# Shaping a minibinder for an AbiEi family antitoxin

The target is a type IV toxin-antitoxin system AbiEi family antitoxin from Microbacterium.

Target sequence: MTFVYFPDDALSATELAAARLDGHLIELGAGYLAADSPDTPWMRARSLRPVLGDVLAATHRTAAWVHGALDEAPPRWEVQRCSPHRLHRIPDWRLDYRDLQILPADLVRMAGVHITTPARTVADLARPDTGDPETLAALLSLLPEAATAALDWFRDNPGRPGARAARETLQEWLRTR

Starting minibinder, 63 residues: MKKDILTAAELAEEFKQDGEEMPGNASKLLSQLKVFYAMLHPKLSPEDKKAFEEAIEFLEERQ

Structure prediction before any mutation:
Amino acid sequence: MTFVYFPDDALSATELAAARLDGHLIELGAGYLAADSPDTPWMRARSLRPVLGDVLAATHRTAAWVHGALDEAPPRWEVQRCSPHRLHRIPDWRLDYRDLQILPADLVRMAGVHITTPARTVADLARPDTGDPETLAALLSLLPEAATAALDWFRDNPGRPGARAARETLQEWLRTR
Amino acid sequence: MKKDILTAAELAEEFKQDGEEMPGNASKLLSQLKVFYAMLHPKLSPEDKKAFEEAIEFLEERQ
């Protein structure tokens, strides 16, 4: 039983769009699923395989979406590199790429792709320059233990830009739950 | 890449591989694999059902 499709492999983008309109497929991430397919964190991660490959990790709102905090995928894929080497060309206009390495300790691997841990995702979303308050609130509602884990992450990763404001936001959230 | 298609048996195998690489996640992987199995069960071939059941047993031993 075939289960997941990506454009221009077995079927063209046009054929997949037609199959979606006929009710045979649903759209998820960068791919299409058979109708009735579960929408789970594992499946969301799997759907990003063509975008992320081996060298990119999902971050910020994209990681939050994979973790299940958002019902709808963000309009652009927020990503950072896993590799120690800079990436010179990012050919996809749908990518919001940050050329800052995410170290292995801040990654989980799921479905063959790299996603920031819940703790690192919360830490990133709590920072005023890169964060998103609505996505942060949704992620903390889903995974409340990630607030404390993110505070531990800031303790273990001192000197990050925006860390004071992020810690204050997380501490206030914990106080007022 | 030619293998951007995922079959039911390949999905089950990928869950097993994730469980081997990240043993601390076995319970979360198991929960999601059981959702897939329950929803897809009427459509699965006998071979695909066996692949899911083997992956479930594999993850159960590791949680």

The site centres on target W42, which meets L11, E14 and F15 from the binder's first helix. The second helix lies along target P38 to M43, the loop between the helices reaches target V108 and R109, and the binder's N-terminal loop runs beside the target's own N-terminus.

Every structure here, and every verdict on whether binding rises, falls or holds, comes from computation rather than measurement. Each variant is compared with its parent, the best design so far, and substitutions always refer to the binder.

## The connecting loop and second helix

Q: What happens when M22Q, N25Q and F36D are made together?

A: The modelled interaction gets much stronger, and this variant becomes the parent. Binder F36 lay against target P38, T40 and M43; aspartate instead hydrogen-bonds to target T40 and the backbone of W42. Binder Q22 adds a bond to the backbone of target R109, where methionine only packed, and Q25 bonds to the backbone of target L107, whereas asparagine had no lasting partner.

The binder shifts, bringing F15 onto target M110 and L29 onto target V108 while losing backbone bonds near its N-terminus. Satisfying the target's exposed backbone plausibly helps, though no single substitution can claim the gain.

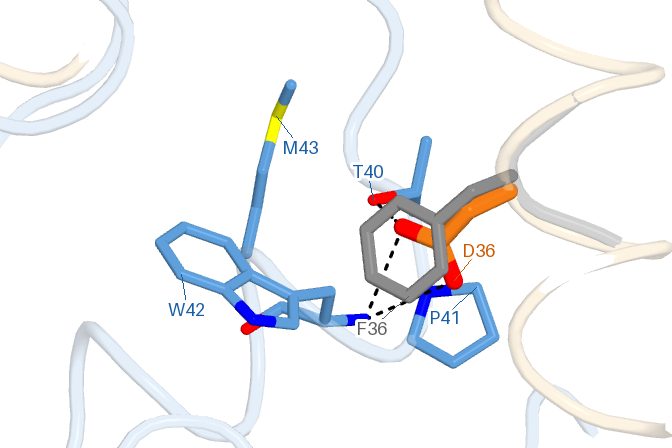
F36D beside target T40, P41, W42 and M43, with the old binder laid onto the new pose, the old side chain gray, the new one orange and target residues blue. Dashes in these pictures mark polar contacts in a single prediction; the text counts only contacts that most of the models share.

## The flanks and centre of the interface

Q: How does the design respond to L11I with K43F?

A: It is predicted to bind far more weakly, so the parent stays. In the parent, L11 touches target F3 and W42, while K43 bonds to the backbone of target D36. Phenylalanine's side chain cannot make that bond, but the variant has no reliable placement from which to assign blame.

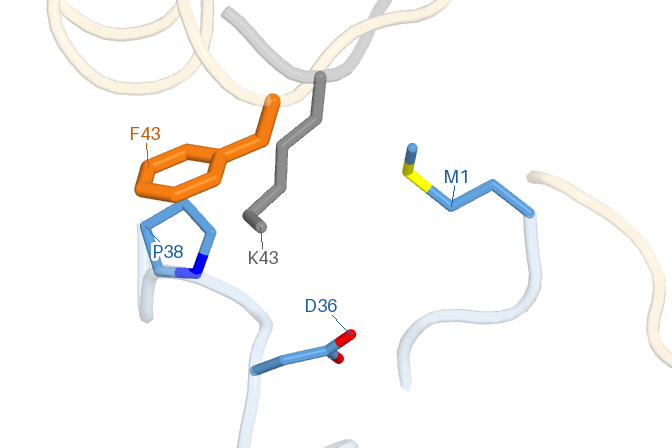
K43F overlaid on the parent's pose, near target M1, D36 and P38.

Q: What about D4K, Q22M and D36M?

A: The modelled interaction gets much weaker, and the variant is dropped. Lysine might relieve the repulsion between binder D4 and target D9, but the methionines give up side-chain hydrogen bonding to target R109, T40 and W42. That cost is an inference, since the variant's position is uncertain.

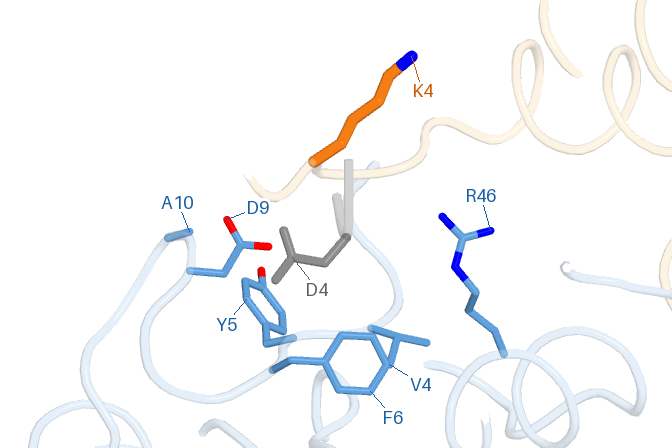
D4K overlaid on the parent's pose, near target F6, D9 and R46.

Q: Suppose T7M accompanies K43F?

A: Predicted binding is far weaker, and neither is kept. Binder T7 only grazes target M1 and F3, and no dependable pose shows what methionine does there. K43F now appears in two losing variants, which casts suspicion on it without isolating it.

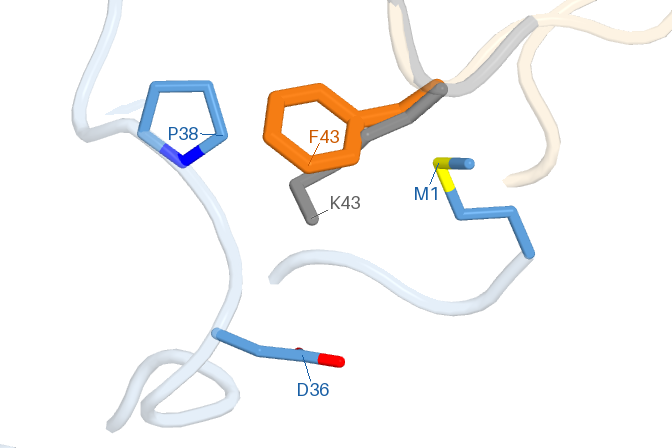
K43F on the parent's pose, with target M1, D36 and P38.

Q: What follows from turning two amides into acids, Q22E and Q32E?

A: The variant is predicted to bind much more weakly and is set aside. Binder Q22 bonds to the backbone of target R109, and Q32 rests on target M110. Glutamate cannot donate a hydrogen bond as glutamine does, and its charge is costly to bury. Either could matter, but the variant settles into no clear arrangement.

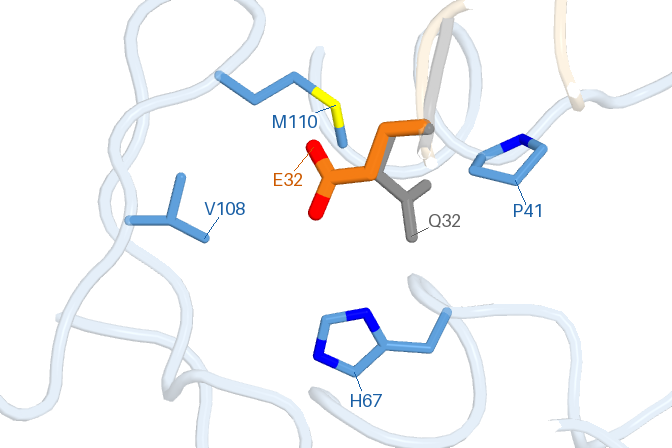
Q32E on the parent's pose, with target P41, H67, V108 and M110.

Q: How do D4V, L11E and D36L fare?

A: The modelled interaction weakens greatly, leaving the parent in place. The new contacts cannot be trusted, but L11E would put a charge against target F3 and W42, and D36L removes the group that bonds to target T40. These costs may outweigh any relief from removing an acid near target D9.

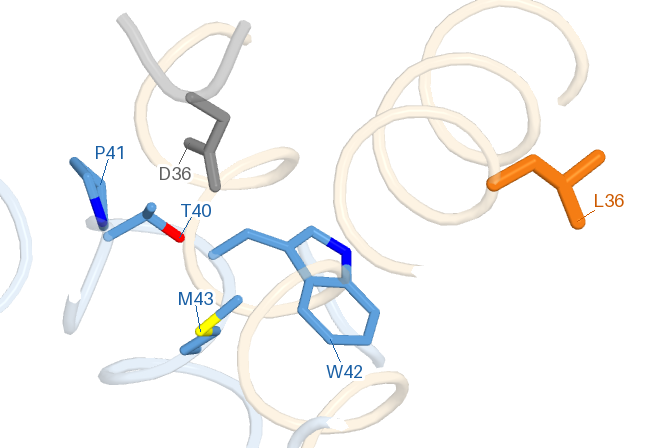
D36L on the parent's pose, with target T40, P41, W42 and M43.

Q: What do I5Y and L11I do together?

A: The variant is predicted to bind more tightly, and both carry forward. Binder I5 touched target T2; the larger tyrosine also reaches target D9 and A10. Binder I11 keeps leucine's partners, target F3 and W42. The broader loop contact may explain the gain, and isoleucine's acceptance here points further toward K43F in the earlier pairing.

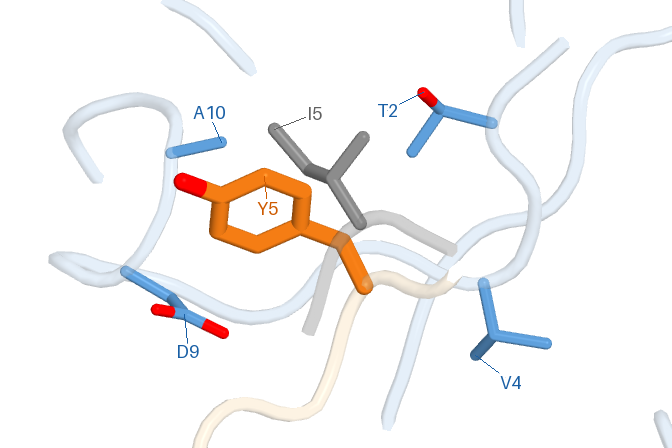
I5Y beside target T2, V4, D9 and A10.

Q: Where do Q22N and D36M lead?

A: To much weaker predicted binding, so both are discarded. Binder N22 still bonds to the backbone of target R109, but M36 exchanges the bonds to target T40 and W42 for packing against target P38 and M43, much like the original phenylalanine. The binder moves, Q25 releases target L107, and F15 leaves target M110. A polar residue at binder position 36 may therefore help hold the whole pose.

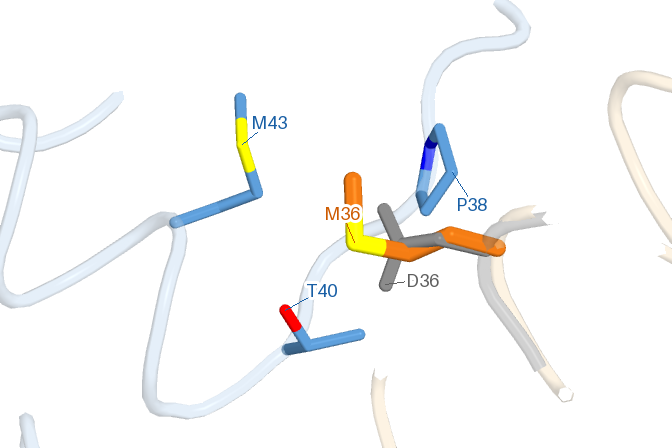
D36M near target P38, T40 and M43, with the old binder laid onto the new pose.

## The helix faces and N-terminal loop

Q: What is the effect of E14D with M39R?

A: The modelled interaction gets weaker, and the parent stands. Binder D14 still hydrogen-bonds to target W42 but lacks glutamate's salt bridge to target R46, presumably because it is shorter. Binder M39 touched target P38 and T40; arginine pairs with target D39, though close to the positive target R44. Binder K43 also loses a salt bridge to target D36. The losses seem to outweigh the new pairing.

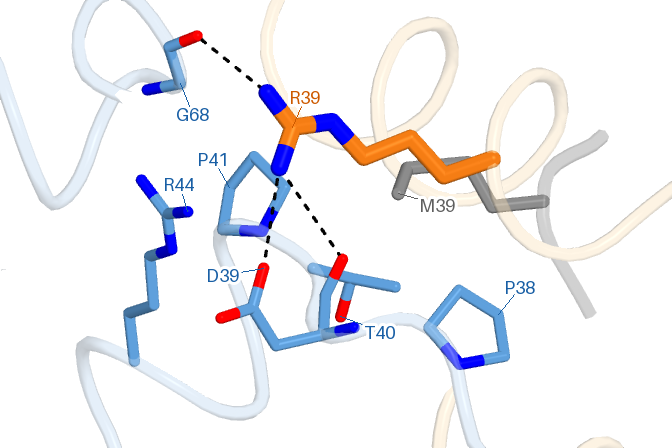
M39R beside target P38, D39, T40 and R44.

Q: And if D18Y is combined with L29T?

A: The design is predicted to bind far more weakly and goes no further. Tyrosine removes the charge that pairs binder D18 with target R109, while threonine offers target V108 less hydrophobic surface than leucine. Without a credible pose, both remain possible causes.

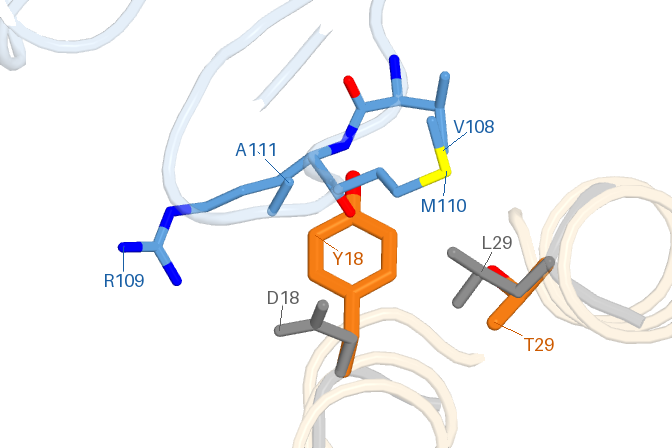
D18Y and L29T on the parent's pose, with target V108, R109, M110 and A111.

Q: What comes of D4S and L6I in the N-terminal loop?

A: The modelled interaction gets stronger, giving a new parent. Binder D4 had a salt bridge to target R49 but sat near the negative target D9. Neutral S4 makes backbone hydrogen bonds with target F6 and D8. Binder I6 keeps leucine's contact with target W42, leaves target R46 and pairs its backbone with target F3. Less repulsion and better backbone alignment could both contribute.

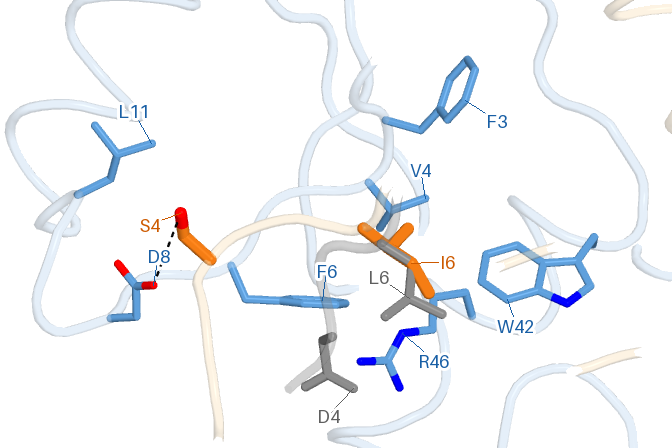
D4S and L6I near target F3, F6, D8 and W42, with the old binder laid onto the new pose.

Q: How does K28A paired with M39R turn out?

A: This variant is predicted to bind more tightly and takes over as parent. Binder K28 leaned on target T117, whereas the small alanine sits against target V108. Binder R39 again pairs with target D39, and now bonds to the backbone of target G68. Elsewhere, binder S31 gains a hydrogen bond to target E145, and binder Q25 to the backbone of target A105. M39R has now appeared in both a loss and a gain, so its companion substitution seems to matter.

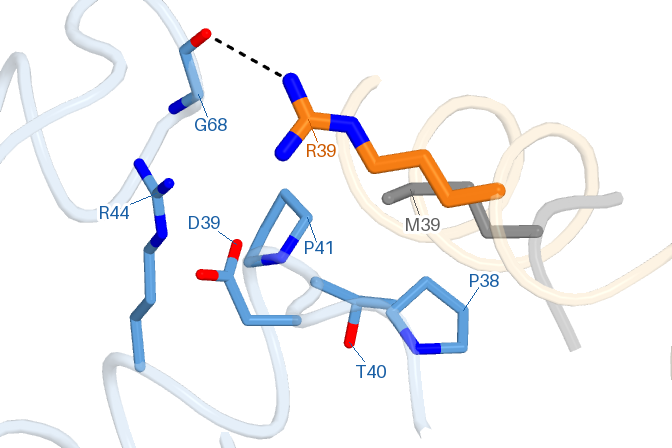
M39R beside target D39, T40, R44 and G68.

Q: What happens with three hydrophobic exchanges, I11F, A28V and L40V?

A: Predicted binding becomes much weaker, and none is retained. Binder F11 adds target M43 to its partners, V28 adds target P118, and V40 meets target F3 and P38 instead of T40. Binder K43 loses target P38, while salt bridges form to target R109. These contacts do not explain so large a drop.

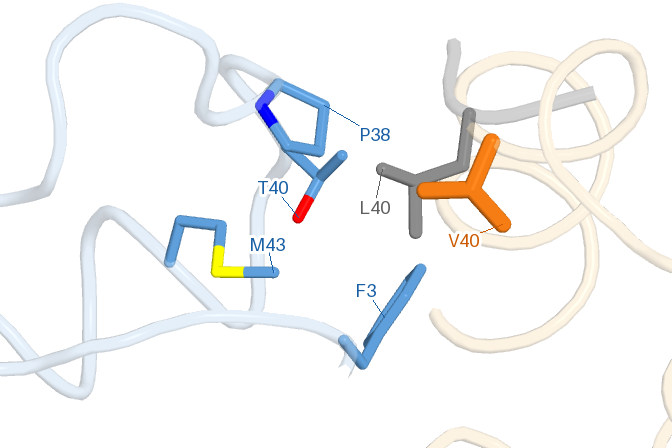
L40V beside target F3, P38, T40 and M43.

## The polar contacts and their neighbours

Q: What do Q25Y and L40K bring?

A: A much weaker modelled interaction, so the parent remains. Binder Q25 bonds to the backbone of target A105 and L107, a geometry that a bulky ring is unlikely to reproduce. Lysine adds a charge where binder L40 rests on target T40. The variant cannot be placed reliably enough to separate these effects.

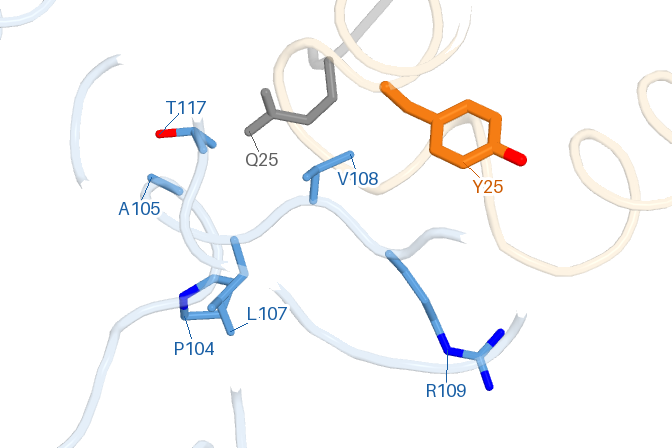
Q25Y on the parent's pose, with target P104, A105, L107 and V108.

Q: How does the second helix take L29M, Q32V and D36T?

A: Predicted binding is about unchanged, and the parent is kept. Binder M29 holds target V108 and adds M110. Binder V32 retains target M110 but loses target P41 and the bond to target H67; the bond from binder S31 to target E145 also goes. Binder T36 no longer bonds to target T40, yet still bonds to the backbone of W42. That backbone contact may be what a small polar residue chiefly supplies here.

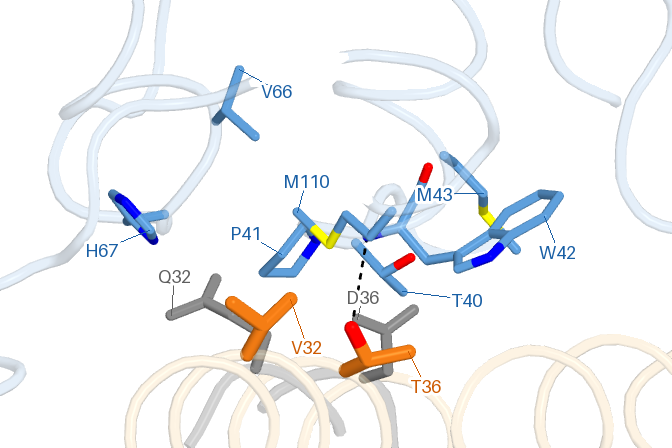
Q32V and D36T beside target T40, W42, H67 and M110.

Q: What results from S4R with D36M?

A: The variant is predicted to bind far more weakly and is not adopted. Binder S4 only brushes the target in this parent, while arginine forms a salt bridge with target D8. However, binder M36 again abandons the bonds to target T40 and W42 for target P38 and M43. The pose moves, separating binder F15 from target M110 as before, which makes D36M the likelier cause.

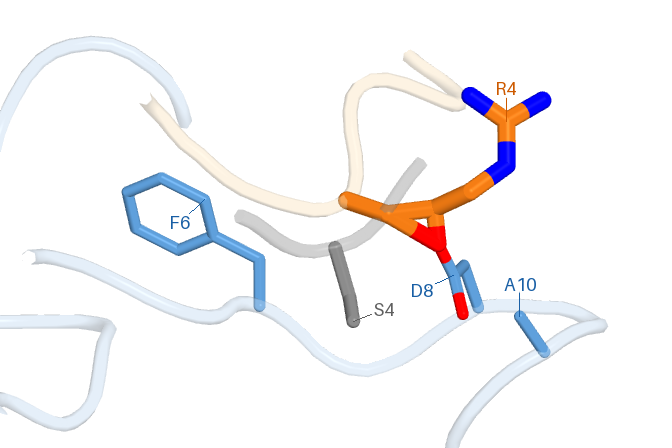
S4R near target F6, D8 and A10, with the old binder laid onto the new pose.

Q: What if F15E is made alongside Q25N?

A: The modelled interaction gets much weaker, and the parent is retained. Glutamate replaces a ring lying against target W42 and M110, and asparagine may be too short to reach the backbone of target A105 and L107. No trustworthy pose is available to test either idea.

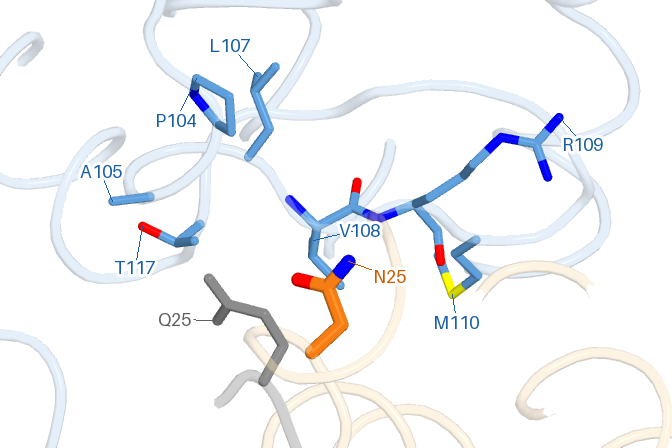
Q25N on the parent's pose, with target A105, L107, V108 and R109.

## The whole interface

The best design carries D4S, I5Y, L6I, L11I, M22Q, N25Q, K28A, F36D and M39R, and is predicted to bind far more tightly than the start.

Its sequence: MKKSYITAAEIAEEFKQDGEEQPGQASALLSQLKVDYARLHPKLSPEDKKAFEEAIEFLEERQ

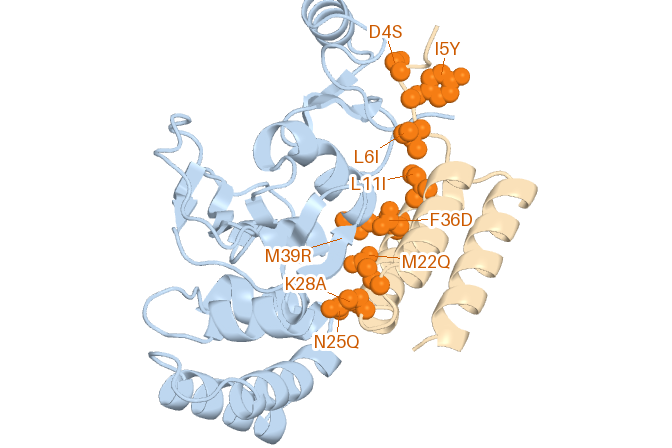
The final complex, with the target pale blue, the binder pale orange and side chains that differ from the start as orange spheres.

The predictions favor hydrophobic cover for target W42, F3, M110 and V108, supplied by binder I6, I11, F15, A28 and L29. Around it, they favor polar side chains that reach the target's backbone: aspartate at binder position 36, or perhaps threonine, for target W42; glutamines at 22 and 25 for target R109, L107 and A105; and lysine at 43 for target D36. The favored design also has Q32 bonded to target H67, R39 paired with target D39, and serine and tyrosine at binder positions 4 and 5.

The predictions disfavor variants with a large hydrophobic residue at binder position 36, phenylalanine at 43, acids at 11, 15, 22 or 32, or a shorter or aromatic residue at 25. Because these substitutions all came with others, each preference is an inference. Across the variants, added packing or a new salt bridge does not reliably strengthen predicted binding, especially when hydrogen bonds to the target's backbone are given up.